# Mutations in a minibinder against a Paenibacillus metallophosphoesterase family protein

A phenylalanine in a hydrophobic strand near the C-terminus marks this site on the target, a metallophosphoesterase family protein from Paenibacillus. All structures and binding outcomes here are computed, and none has been measured.

Target sequence: MTGRAGKPNRMSEEEYIGELQKLLRRNPDVLMLHQGPDVPAFGLPGHAGIRRELSAGPPLLLCCGHVHWDRPMAELDNGTQVINTDGRVLVFAAAELD

Starting binder, 85 residues: QPLEEFPPDVPVIRIVESPEFRRLAERLLRRLGLEPSPDAPLYLVAFDTGDGSPDSLRLAVASSEAELRRAVDEALAALRRELRQ

Target residues are labelled as such, and all others belong to the binder. The phenylalanine, target F92, lies in a strand that initially pairs with binder strands 1 and 2. Each design mutates the parent sequence, the best one so far.

## R14->Q and R27->T

Together, R14->Q and R27->T are predicted to be harmless. In strand 1, Q14 keeps the arginine's contacts and adds a backbone hydrogen bond to target V89. In helix 1, T27 still touches target D29 but loses the salt bridge. These effects may cancel, and neither mutation is kept.

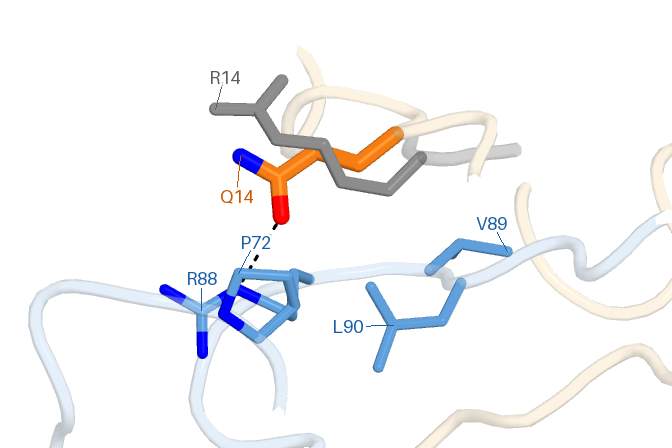
R14->Q beside target P72, R88, V89 and L90, with the old side chain gray, the new one orange and target residues blue. These views use one predicted model apiece and draw its polar contacts as dashes; the text counts only contacts that most of the models share.

## F47->I

F47->I is predicted to weaken binding. F47, in strand 2, rests against target V89, and a smaller, branched side chain may cover it less well. The mutant cannot be placed reliably and is dropped.

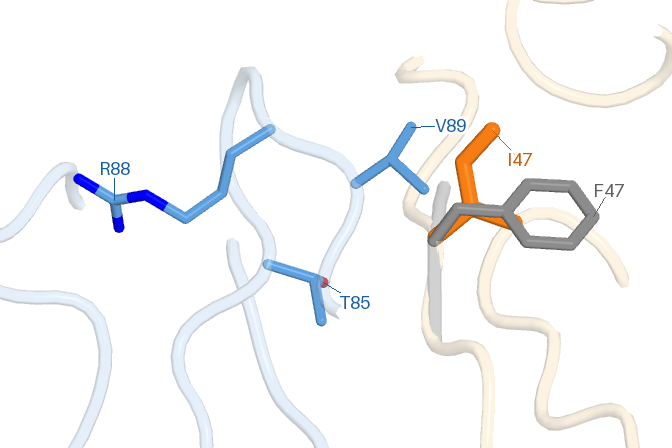
F47->I near target T85, R88 and V89.

## S18->M and D48->T

The design with S18->M and D48->T underperforms in silico. In the parent sequence, loop residue S18 only grazes target A93 and A94, as strand 2 residue D48 does target T85. These faint contacts do not explain the loss, and the new pose is uncertain.

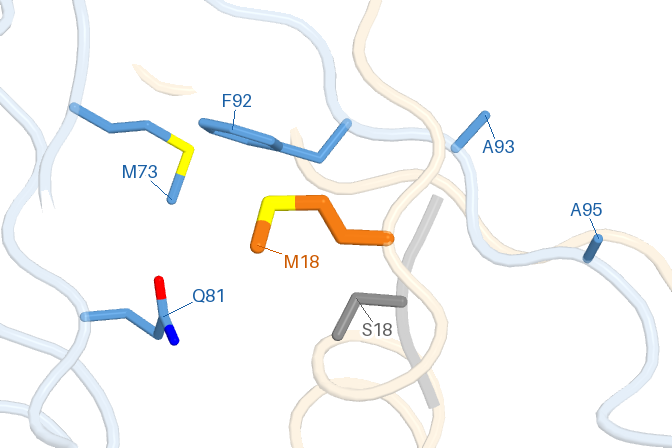
S18->M near target M73, Q81 and F92.

## A46->M

A46->M is predicted to be harmful. A46 pairs the backbone of strand 2 with target L90. Methionine may be too bulky at this close approach, although no dependable pose confirms it.

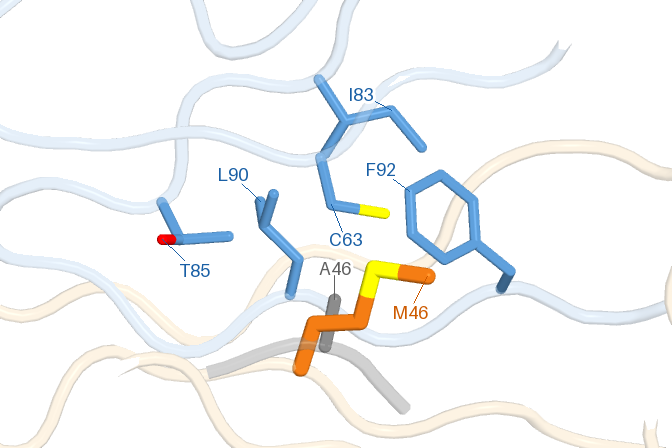
A46->M among target C63, I83, L90 and F92.

## R14->H and L59->T

Combining R14->H with L59->T is predicted to diminish binding. R14 lies against target L90, and L59, in strand 3, against target V30 and L61. Small, polar threonine may suit that hydrophobic patch poorly, but the pose is unresolved and either mutation could be responsible.

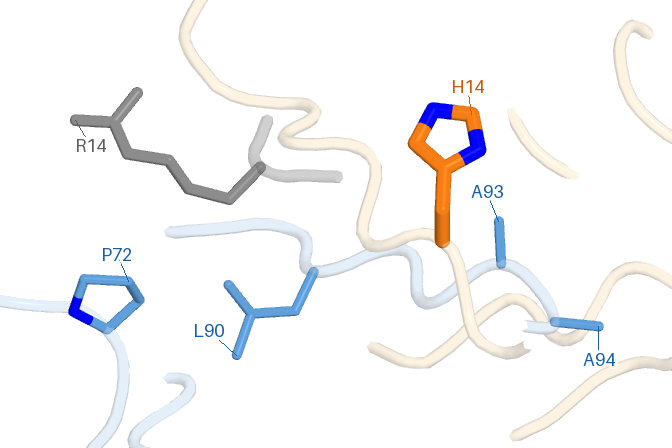
R14->H, laid onto the earlier pose, near target P72 and L90.

## A46->D and F47->S

A46->D with F47->S is predicted to weaken binding greatly. Strand 2 normally meets target V89 and L90 here. Although the mutant's placement is uncertain, burying a charge while removing an aromatic ring would plausibly be costly. The starting binder remains the parent sequence.

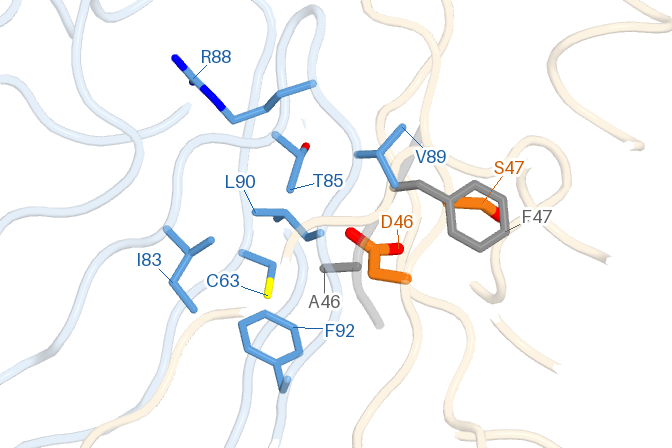
A46->D and F47->S near target I83, V89, L90 and F92.

## D9->E and P11->E

D9->E and P11->E are predicted to strengthen binding. Loop residue 9, previously without a steady contact, now pairs its backbone with target V89. In strand 1, P11 only brushes the target, whereas E11 meets target P72, forms a salt bridge with target R88 and pairs with target V89 and V91.

The pose shifts, and I13 takes over from R14 in pairing with target V91. Replacing proline frees a backbone NH, which may favor this new register. Both mutations are carried forward.

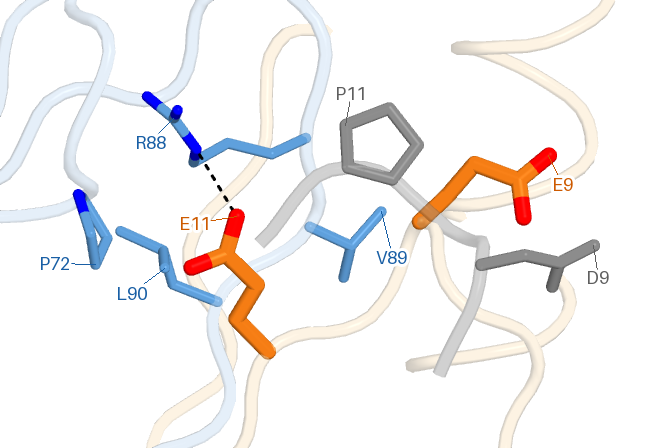
P11->E and D9->E near target P72, R88 and V89, with the old binder laid onto the new pose.

## E20->V

E20->V is predicted to boost binding and is kept. In helix 1, the glutamate hardly reaches target L60, while valine settles against target G79. I15 also gains contact with target A93 and A94, though L24 leaves target V30. A compact nonpolar group probably fits well over the glycine.

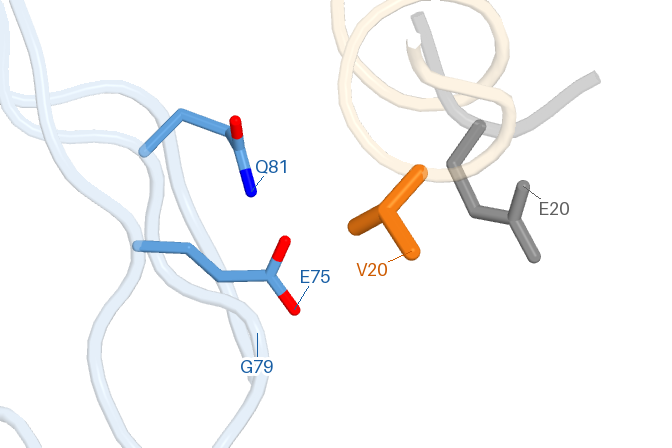
E20->V near target E75, G79 and Q81, with the old binder laid onto the new pose.

## I15->L and R31->K

Predicted binding is essentially unchanged by I15->L and R31->K. Loop residue 15 still covers target F92, A93 and A94, and lysine preserves the salt bridge from helix 1 to target D29. Both mutations conserve the local chemistry, and neither is adopted.

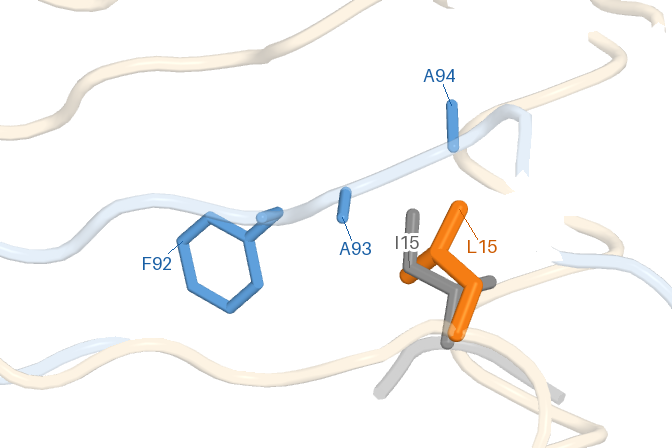
I15->L beside target F92, A93 and A94.

## R22->N and L44->P

R22->N with L44->P is predicted to be very harmful. In helix 1, N22 loses the arginine's contact with target L97 and its salt bridge to target D98. P44 retains packing and backbone bonding with target F92, but proline lacks an NH and may distort strand 2. The pose shifts, with I15 and V20 losing contacts, and either mutation may contribute.

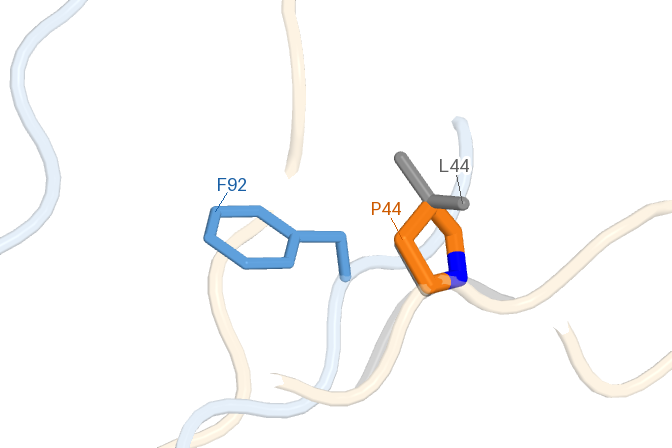
L44->P beside target F92.

## I13->M and R58->I

The I13->M and R58->I design matches the parent sequence in silico and does not replace it. Like isoleucine, M13 contacts target P72, M73 and F92 and maintains the pairing of strand 1. In strand 3, I58 gives up only marginal contact with target M32 and C63.

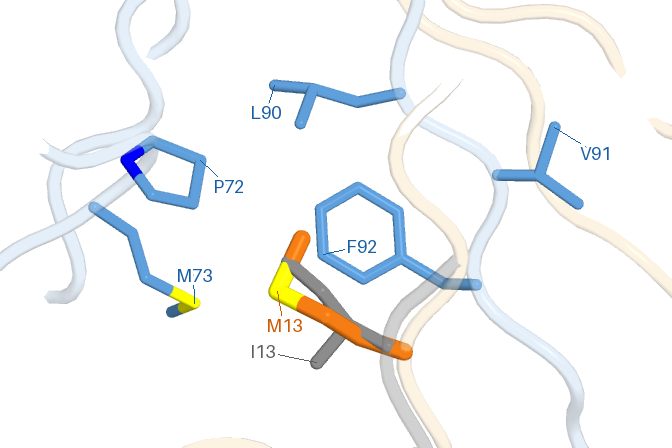
I13->M against target P72, M73 and F92.

## E26->Y and A75->R

E26->Y and A75->R are predicted to diminish binding. In helix 1, Y26 trades a glancing contact with target L97 for a hydrogen bond to the backbone of target A95. In helix 2, A75 sits against target V89, which R75 scarcely meets. Losing that close nonpolar fit may outweigh the new bond.

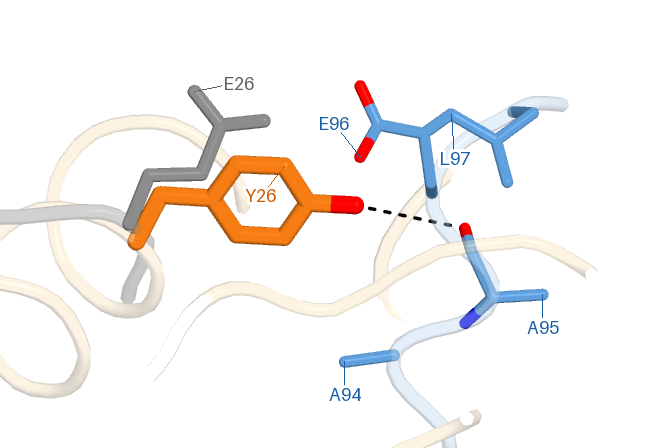
E26->Y near target A95, E96 and L97.

## S18->N and R84->A

With S18->N and R84->A, the design outperforms the parent sequence in silico. S18 only skims target Q81, whereas the longer asparagine hydrogen-bonds to it. Position 84, in helix 2, has no steady contact before or after. The new bond is the likelier cause, though it is not isolated here, and both mutations are retained.

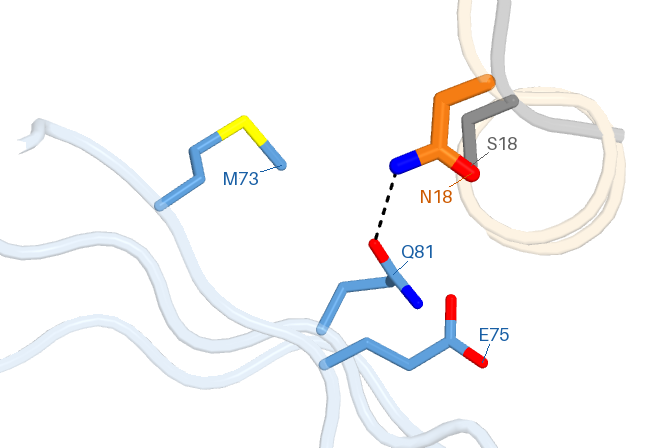
S18->N near target M73, E75 and Q81.

## F21->I and D55->K

F21->I with D55->K is predicted to weaken binding. From helix 1, F21 spans target L61, M73, Q81, I83 and F92, while isoleucine reaches only target M73 and F92. Loop residue 55 loses contact with target R4, perhaps through charge repulsion. Either loss could matter.

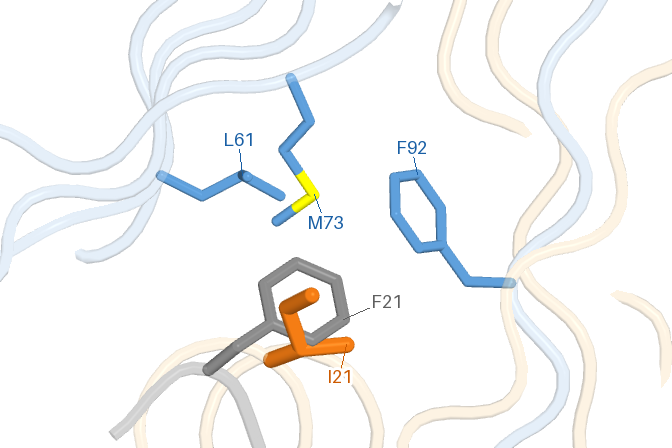
F21->I near target L61, M73 and F92, with the old binder laid onto the new pose.

## F21->I and L57->V

Pairing F21->I with L57->V is predicted to be harmful. I21 again misses target Q81 and I83. In strand 3, V57 gains target C63 but loses target L33 and H34. Both smaller side chains may underfill the site.

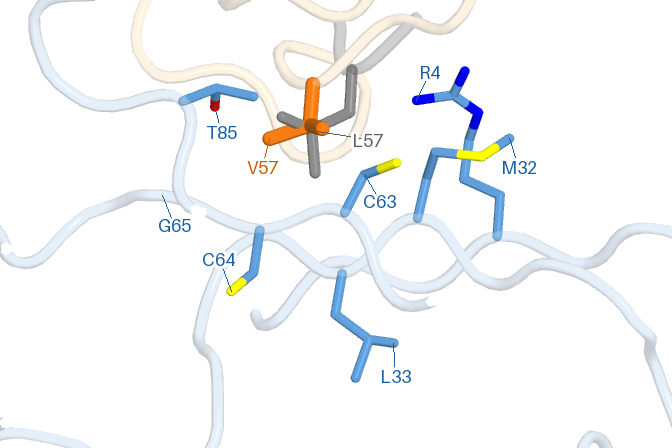
L57->V among target M32, L33, C63 and C64.

## I13->M and V20->Y

The design carrying I13->M and V20->Y underperforms in silico. M13 keeps its backbone pairing but loses target P72. Y20 stays on target G79 while exchanging target Q81 for target P59. Since I13->M is tolerated alongside R58->I, the bulk of tyrosine is the more probable cause.

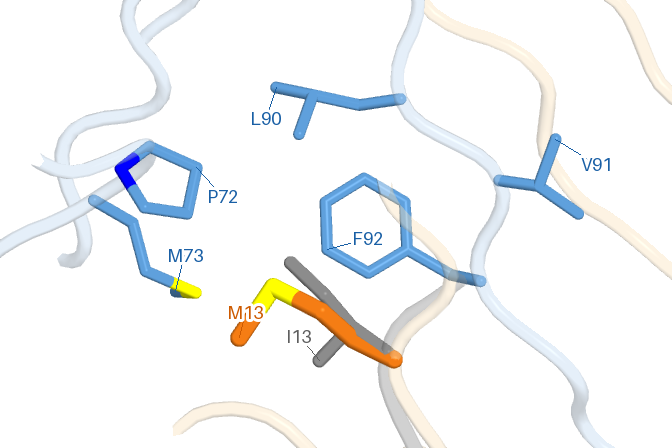
I13->M near target P72, M73 and F92.

## V20->I

V20->I is predicted to be harmless. Isoleucine touches target G79 and Q81 just as valine does, suggesting that either branched aliphatic residue fits. The parent sequence keeps valine.

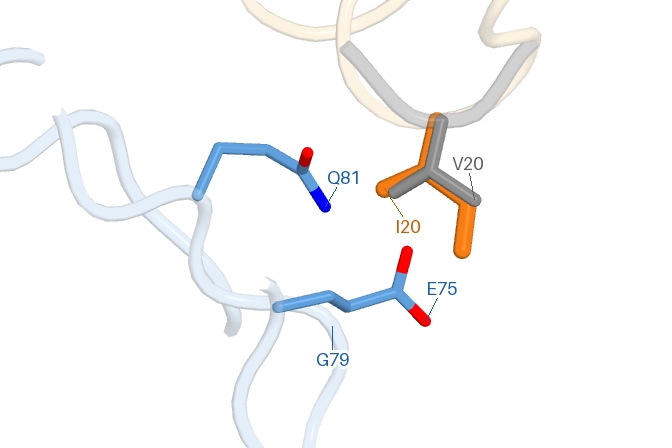
V20->I beside target E75, G79 and Q81.

## N18->I

N18->I is predicted to diminish binding. Isoleucine cannot make the side-chain hydrogen bond to target Q81 and merely brushes target M73, while V20, F21 and L24 each lose some packing. The polar amide may therefore help seat helix 1.

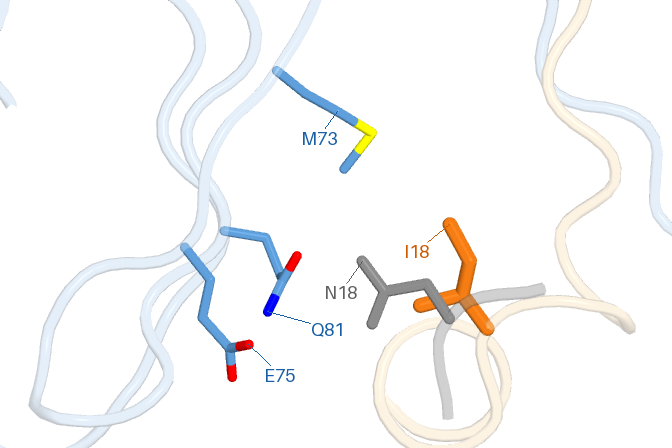
N18->I near target M73, E75 and Q81.

## V10->L and A25->L

V10->L and A25->L together are predicted to weaken binding. Residue 10, in strand 1, stays against target V89, and residue 25, in helix 1, remains at the fringe of target L61. Some contacts form elsewhere, but L59 leaves target V30 and C63, so the added bulk may displace strand 3. Neither mutation is kept.

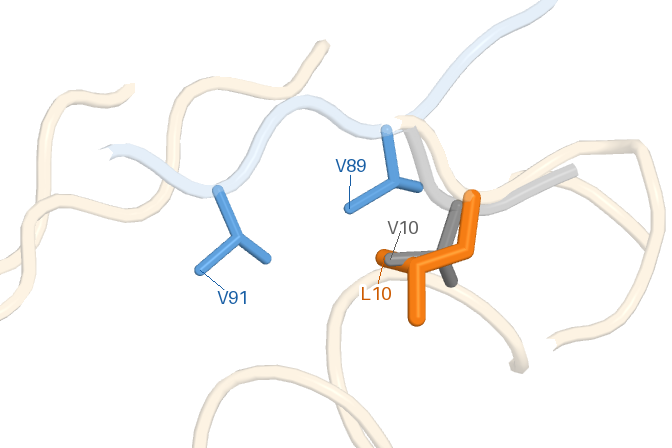
V10->L beside target V89 and V91.

## The resulting design

The best design carries D9->E, P11->E, S18->N, E20->V and R84->A. It far outperforms the starting binder in silico, and its interface is predicted with confidence.

Final sequence: QPLEEFPPEVEVIRIVENPVFRRLAERLLRRLGLEPSPDAPLYLVAFDTGDGSPDSLRLAVASSEAELRRAVDEALAALRRELAQ

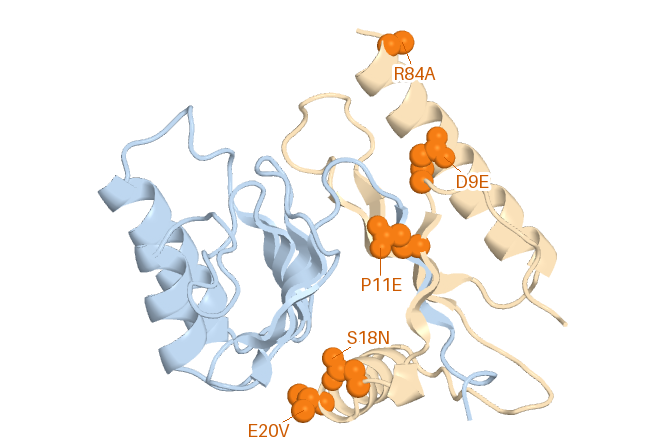
The final complex, with the target pale blue, the binder pale orange and side chains that differ from the start as orange spheres.

## What this target wants from a binder

The predictions favor backbone pairing along both sides of the target segment from V89 to A94, through E9, E11 and I13 on one side and L42, L44 and A46 on the other. Around it they favor hydrophobic packing, with aromatic rings at 21 and 47, a small residue at 46 and probably at 75, and leucines at 57 and 59. Several of these preferences rest on paired mutations.

At the rim, the predictions favor valine or isoleucine at 20 over target G79, asparagine at 18 beside target Q81, and the glutamate pair at 9 and 11, with E11 facing target R88. Conservative changes at 13, 15 and 31 appear tolerated. The models argue against proline in the pairing strands, bulk or charge at 46, a hydrophobic residue at 18, a large ring at 20 and smaller side chains at the hydrophobic anchors.